# Fitting a minibinder to a helical protein surface

How does a small protein grip a surface that is only partly hydrophobic? Our target, a bAvd-like domain-containing protein from the Parcubacteria group, presents helices on which alanines and aromatic rings sit among glutamines, threonines and charged residues. A binder has to cover the nonpolar patches while leaving the polar groups either a partner or access to water.

Here is the target: MTELKICYLLWHSFLIDLPRLTRYTLGVKIDNLFTELLGITIAAQYTKRTDKLEFLEELNRKFDNLKYFITILWEAKGLSAGKYAQLSQKLTRIGQMLGGWIALLKRNSPN

And here is our starting minibinder, 70 residues long: DDDDDDDDDDDGSSANKERILRAILLFHLPDAYYEAVAEQGDSAATLREVLRELYREDRSVAERLIRDLQ

The structures we will discuss are computed, so every effect on binding is a prediction rather than a measurement.

At the start, the binder's helix 1 lays Ile20, Ala23, Ile24, Leu26, Phe27 and His28 against the target, mostly between Ala81 and Thr92. Helix 4 meets the target around Trp74 and Glu75, and Tyr34 reaches from helix 2 to target Gln96. A script chooses the mutations, all in the binder, and each mutant is compared with the parent, the best design so far.

## Ile20Phe and Ala23Leu

We begin with Ile20Phe and Ala23Leu, and the result is a predicted loss. In the parent, these helix 1 residues together cover target Ala81, Gly82, Ala85 and Gln89. Alanine and glycine let a helix approach closely, so larger side chains may hold it away. That is an inference, because the mutant cannot be placed reliably.

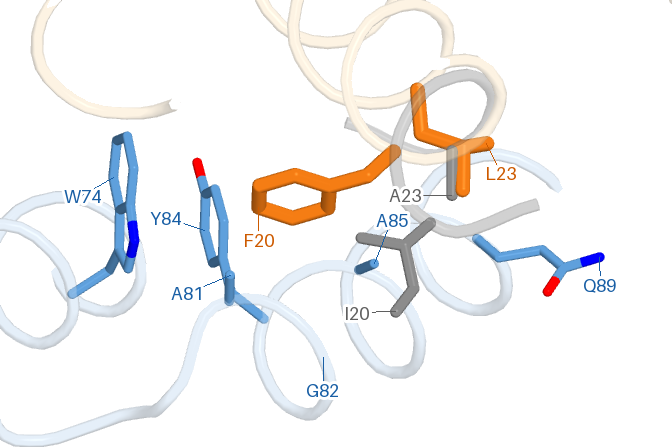
Ile20Phe and Ala23Leu, with old side chains in gray, new ones in orange, and target residues including Ala81, Gly82 and Ala85 in blue. The close-ups each come from a single predicted structure, whose polar contacts are dashed; the discussion ignores those that don't recur across predictions.

## Ala23Ser and Phe27Gln

With Ala23Ser and Phe27Gln, the modelled interaction gets weaker. The parent's Phe27 ring rests among target Lys67, Tyr84, Ser88 and Leu91, while Ala23 meets target Ala85 and Gln89. Both replacements are polar and probably costlier to bury, though no dependable pose emerges to confirm it.

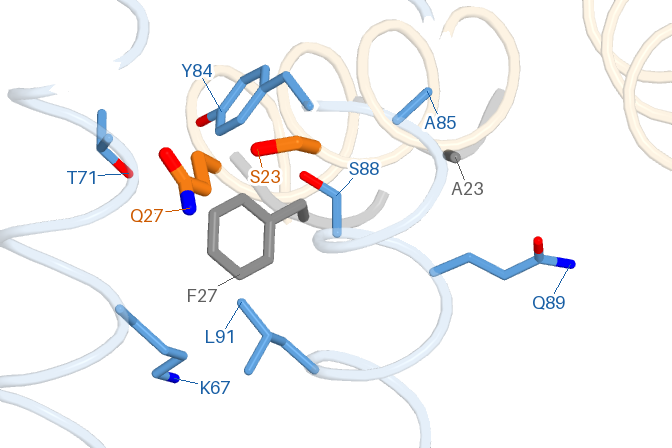
Phe27Gln and Ala23Ser, overlaid on the parent's pose near target Tyr84, Ala85 and Leu91.

## Ile24Leu, Leu26Val and Leu65Phe

Combining Ile24Leu, Leu26Val and Leu65Phe gives a predicted loss. On helix 1, Ile24 touches target Tyr84 and Ala85, and Leu26 touches target Thr92; on helix 4, Leu65 lies against target Trp74. All three stay hydrophobic, yet the docking becomes uncertain, suggesting that shape matters at one or more of them.

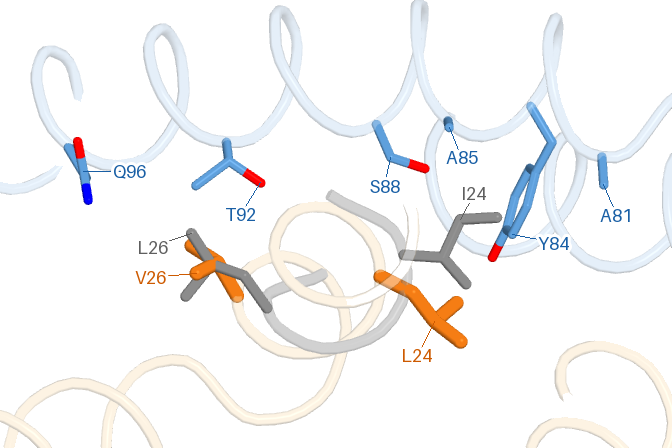
Ile24Leu and Leu26Val beside target Tyr84, Ala85 and Thr92.

## Leu26Arg

Leu26Arg alone leaves predicted binding about the same. Arginine keeps the contact with target Thr92, plausibly through its hydrocarbon stem, while binder Ala23 loses touch with target Gln89. This position appears to tolerate a charge, but the starting design remains the parent.

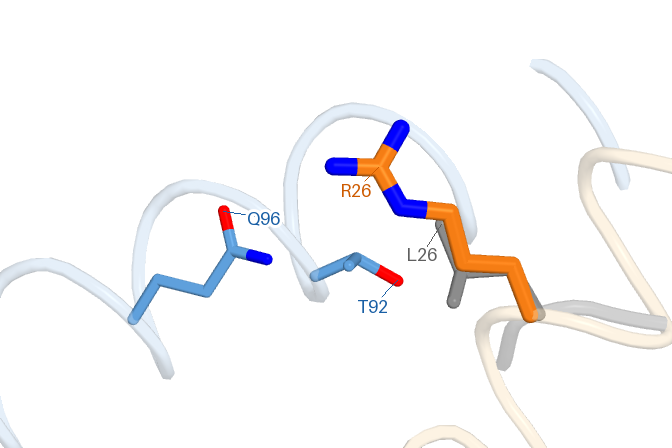
Leu26Arg with target Thr92 and Gln96.

## Leu26His, Phe27Ala and Arg64Leu

Leu26His, Phe27Ala and Arg64Leu together weaken the modelled interaction. The parent's Arg64, on helix 4, hydrogen-bonds to the backbone of target Trp74 and Glu75, which a leucine side chain cannot do. Alanine removes the ring at 27, and histidine alters the partner of target Thr92. Any of these could contribute, and the new contacts are unresolved.

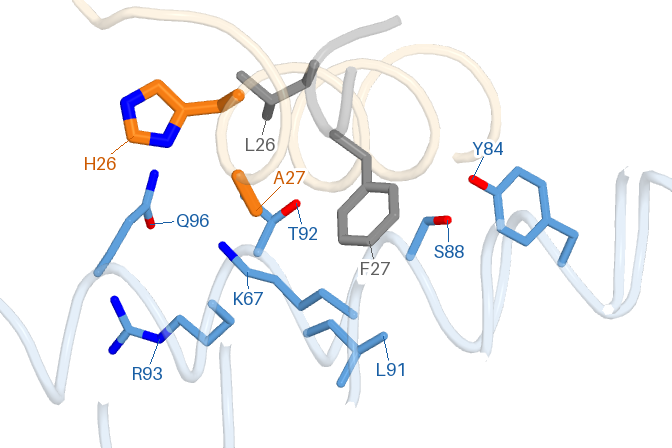
Phe27Ala and Leu26His, overlaid on the parent's pose near target Tyr84, Leu91 and Thr92.

## Asp9Ala and Tyr34Ser

With Asp9Ala and Tyr34Ser, we get a predicted gain. Position 9, in the acidic N-terminal loop, has no consistent target contact before or after, and serine gives up Tyr34's hydrogen bond to target Gln96. The contacts do not explain this result, although that bond seems dispensable. Both mutations pass into the new parent.

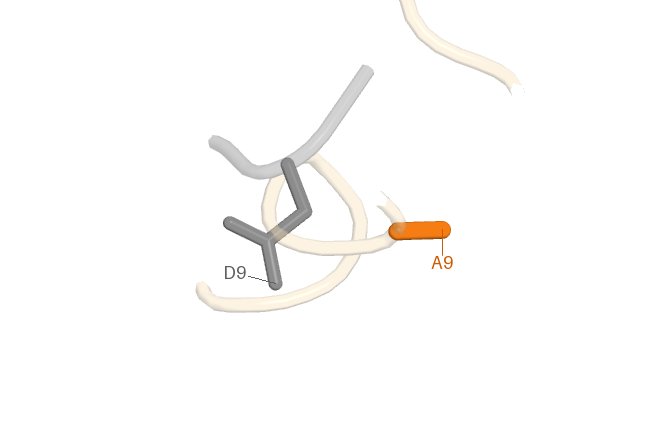
Asp9Ala, with the old binder overlaid on the new pose and no target residue near enough to draw.

## Leu26Thr, His28Asn and Arg64Phe

Next come Leu26Thr, His28Asn and Arg64Phe, and the predicted loss is large. The parent's His28 hydrogen-bonds to target Tyr84, which the shorter asparagine may not reach. Phenylalanine cannot replace arginine's bonds to the target backbone, and threonine offers target Thr92 less nonpolar surface. Without a trustworthy pose, these remain possible reasons.

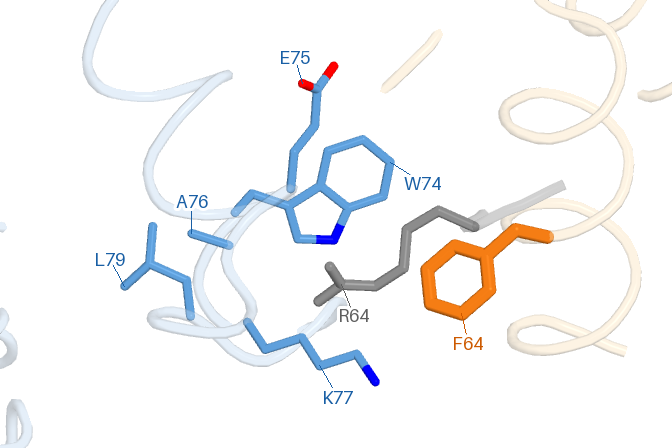
Arg64Phe, overlaid on the parent's pose near target Trp74, Glu75 and Lys77.

## Ala23Ser and Phe27Ile

Pairing Ala23Ser with Phe27Ile makes the modelled interaction weaker and its geometry uncertain. Isoleucine is hydrophobic, but may not span target Lys67, Tyr84, Ser88 and Leu91 as a flat ring does. Notice, however, that serine again replaces the alanine facing target Ala85, so it could account for this loss and the one with Phe27Gln.

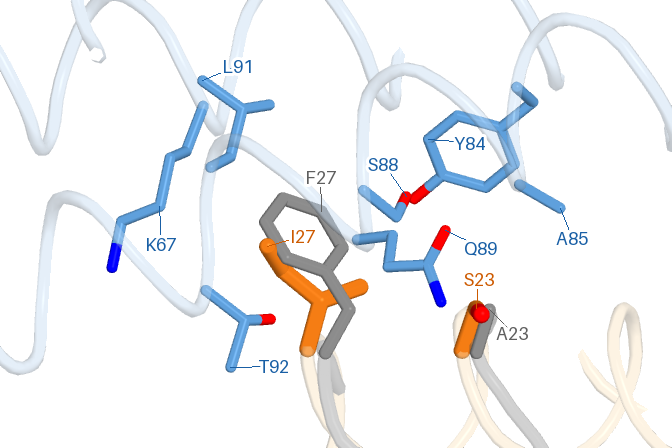
Phe27Ile and Ala23Ser beside target Tyr84, Ala85, Ser88 and Leu91.

## Arg19Gly and Ile24Thr

Arg19Gly with Ile24Thr brings a large predicted loss. Arg19 has no lasting target contact, but glycine could loosen helix 1. Threonine introduces a hydroxyl where Ile24 covers target Tyr84 and Ala85. The mutant has no well-defined placement, and we cannot separate an effect on folding from one on contact.

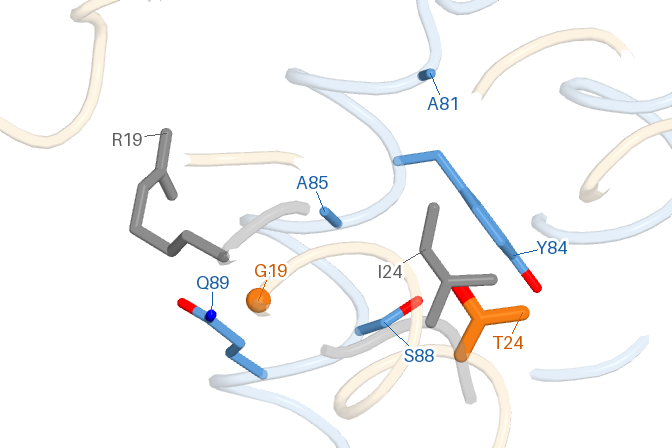
Ile24Thr and Arg19Gly with target Ala81, Tyr84 and Ala85.

## Leu26Phe, Phe27Leu and His28Ser

When Leu26Phe, Phe27Leu and His28Ser arrive together, the modelled interaction gets much weaker. Target Tyr84 has two of its partners replaced, the Phe27 ring and the hydrogen-bonding His28, while the residue facing target Thr92 grows. An aromatic ring one position earlier apparently cannot compensate, though the binder's new position is unclear.

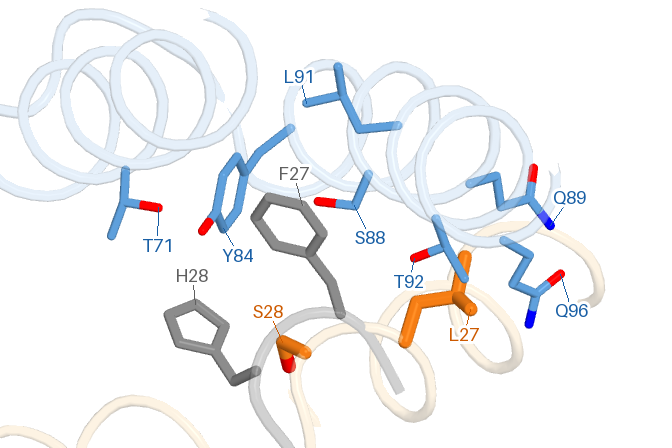
Phe27Leu and His28Ser, overlaid on the parent's pose near target Thr71, Tyr84 and Leu91.

## Ala23Gln and Arg64Asp

For Ala23Gln and Arg64Asp, the prediction is a large loss, with no convincing docked arrangement. Glutamine may crowd target Ala85. Aspartate cannot donate arginine's hydrogen bonds, and it would bring a negative charge toward target Glu75, so both sterics and repulsion are plausible causes.

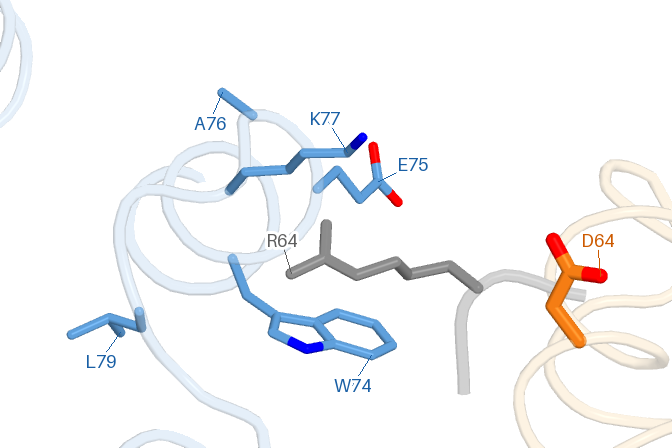
Arg64Asp, overlaid on the parent's pose near target Trp74, Glu75 and Lys77.

## Ile20Gly

Ile20Gly by itself weakens the modelled interaction sharply. Here we can assign the effect to one position. Glycine removes the side chain covering target Ala81, Gly82 and Ala85, and it also favors helix unwinding. Either could explain why the binder no longer docks reliably.

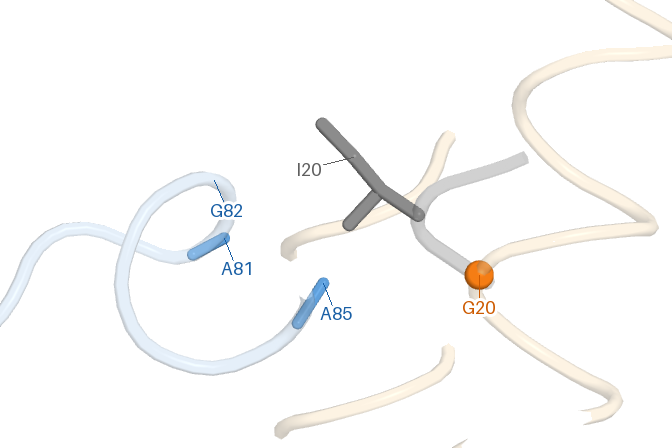
Ile20Gly opposite target Ala81, Gly82 and Ala85.

## Asp6Val and Leu26Arg

Asp6Val and Leu26Arg together strengthen the modelled interaction. In the binder's loop, Asp6 has no regular partner, whereas Val6 nestles against target Ala85, Gln86 and Gln89 and makes backbone hydrogen bonds to both glutamines. Binder Asp4 adds a backbone bond to target Gln89. Arg26, meanwhile, only grazes target Thr92 and Gln96.

Since Leu26Arg was neutral in an earlier parent, the newly engaged loop is the likelier explanation, although Asp6Val is not tested alone. We carry both forward.

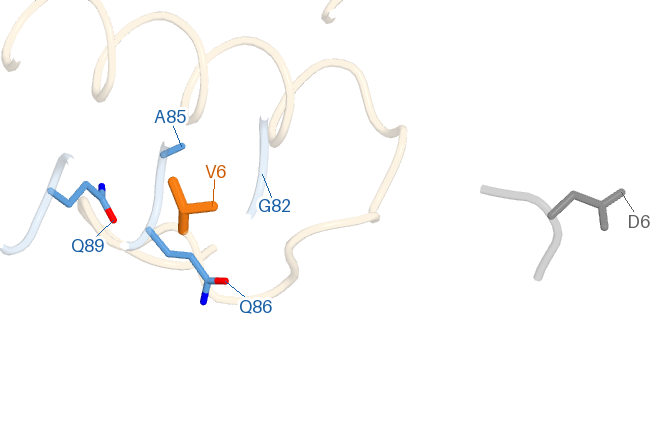
Asp6Val near target Ala85, Gln86 and Gln89, with the old binder overlaid on the new pose.

## Val6Ile

After Val6Ile, predicted binding is essentially unchanged. Isoleucine touches the same target residues and keeps the backbone bond to Gln86, though not the one to Gln89. Either branched hydrophobic side chain seems to serve, and the parent keeps valine.

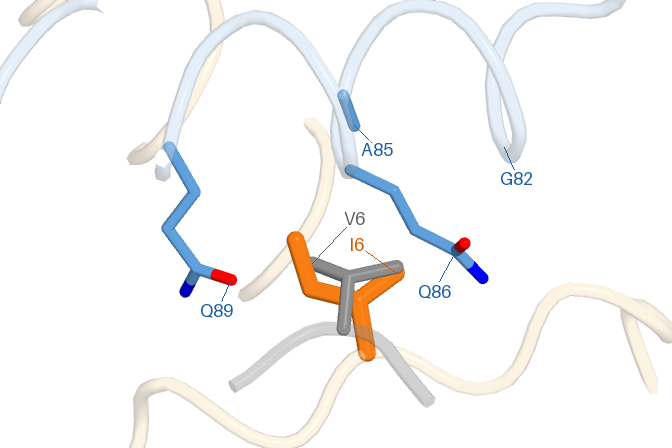
Val6Ile beside target Ala85, Gln86 and Gln89.

## Val6Thr and Arg64Trp

Val6Thr plus Arg64Trp produces a large predicted loss and leaves the pose in doubt. Threonine resembles valine in shape but is more polar beside target Ala85. Tryptophan is bulky and uncharged, and probably cannot reach the backbone of target Trp74 and Glu75 as flexible arginine does.

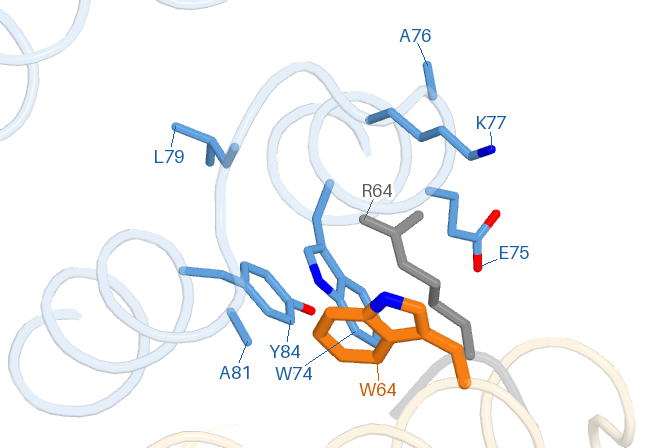
Arg64Trp, overlaid on the parent's pose near target Trp74, Glu75 and Lys77.

## Asp7Lys, Arg19Lys and Arg64Lys

Now take Asp7Lys, Arg19Lys and Arg64Lys, which yield a predicted gain. Where Asp7 only brushes target Gln86, Lys7 makes a backbone hydrogen bond to it. Position 19 still lacks a stable contact. Lys64 stays against target Trp74 and Glu75 and keeps the bond to the Trp74 backbone, but loses the Glu75 bond and the contact with target Lys77. Elsewhere, binder Arg26 settles onto target Thr92.

The loop may gain more than helix 4 surrenders, but no single lysine can take the credit. All three join the parent.

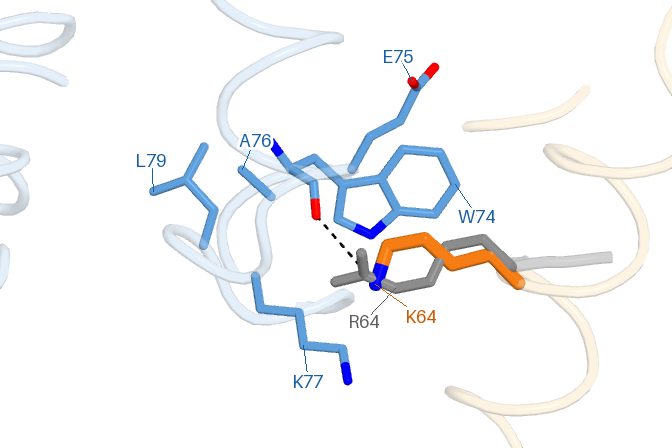
Arg64Lys with target Trp74, Glu75 and Lys77.

## Asp5Glu

With Asp5Glu, the modelled interaction gets stronger. Aspartate skims target Gln89 and Arg93, and glutamate skims only Gln89, so direct contact explains little. Along the loop, however, binder Ala9 now meets target Gly82 and Lys83, while Val6 leaves target Ala85. The extra methylene may help the loop settle differently. This mutant becomes the parent.

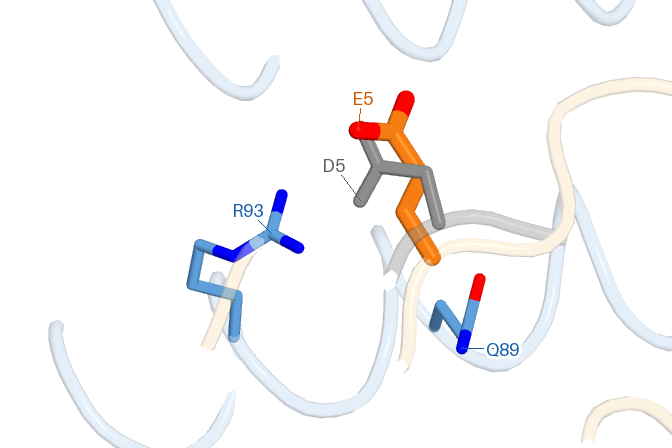
Asp5Glu near target Gln89 and Arg93.

## Glu39Arg, Ala45Glu and Arg67Ala

Glu39Arg, Ala45Glu and Arg67Ala make no appreciable difference to predicted binding. They lie on helices 2, 3 and 4, respectively, and none holds a target contact before or after, which presumably explains why the altered charges matter so little. We keep the parent.

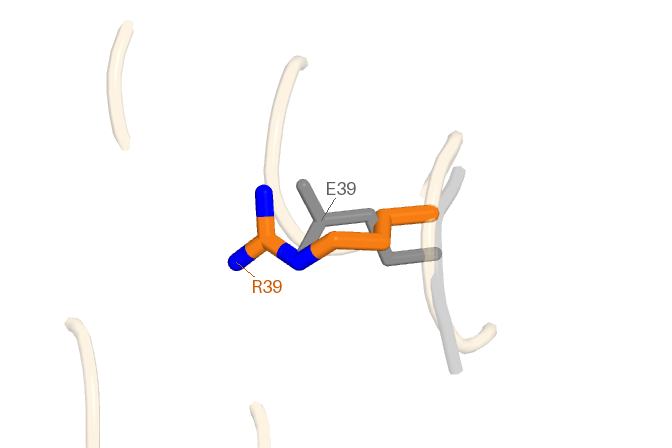
Glu39Arg, with no target residue close enough to show.

## Asp8Glu, Phe27Lys and Val61Leu

From Asp8Glu, Phe27Lys and Val61Leu comes a large predicted loss. The parent's Asp8 has only a glancing contact with target Gln86. Lysine would put a charge where the ring meets target Tyr84 and Leu91, and leucine adds bulk where helix 4 meets target Trp74 and Glu75. Losing the ring is a plausible cause, but the pose is unreliable and the mutations cannot be separated.

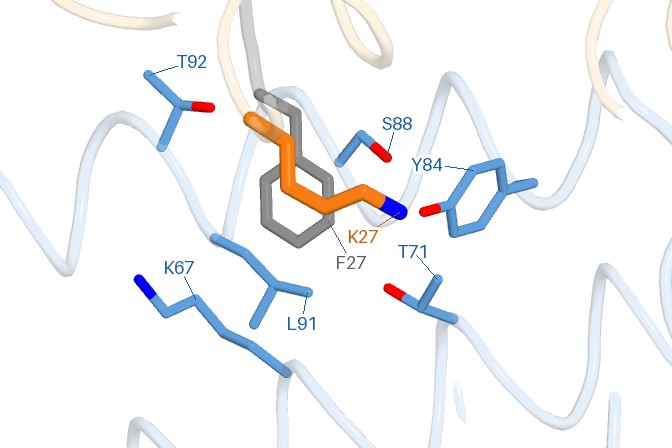
Phe27Lys, overlaid on the parent's pose near target Lys67, Tyr84 and Leu91.

## What this target wants from a binder

The best design overall is the Asp5Glu mutant, which also inherits Asp6Val, Asp7Lys, Asp9Ala, Arg19Lys, Leu26Arg, Tyr34Ser and Arg64Lys. It shows a large predicted gain over the start, and its interface is modelled with confidence.

Its sequence is: DDDDEVKDADDGSSANKEKILRAILRFHLPDAYSEAVAEQGDSAATLREVLRELYREDRSVAEKLIRDLQ

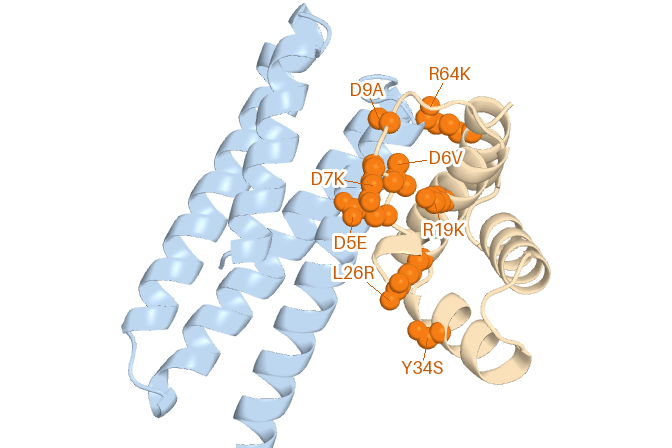
The final complex, with the target in pale blue, the binder in pale orange, and side chains that differ from the start as orange spheres.

The predictions favor a closely fitted, mostly hydrophobic face on helix 1. Ile20, a small Ala23 and Ile24 surround target Ala85, aromatic Phe27 spans target Tyr84 and Leu91, and His28 hydrogen-bonds to that tyrosine. Only Ile20 is tested alone, so the case for the others rests on combined mutations. Position 26 accepts leucine or arginine.

On helix 4, the favored designs keep nonpolar Val61 and Leu65 and hydrogen-bonding Asp68 around target Trp74. Position 64 holds a flexible, positive hydrogen-bond donor, arginine or lysine. The predictions also favor a less acidic N-terminal loop, with glutamate at 5, valine or isoleucine at 6, and backbone hydrogen bonds to target Gln86 and Gln89.

They argue against glycine at 20 and, less directly, against bulkier or more polar residues facing the target's alanine patch, replacing the ring at 27 or the histidine at 28, and acidic or hydrophobic residues at 64. Every predicted gain here preserves the helix 1 core and includes a change in the N-terminal loop.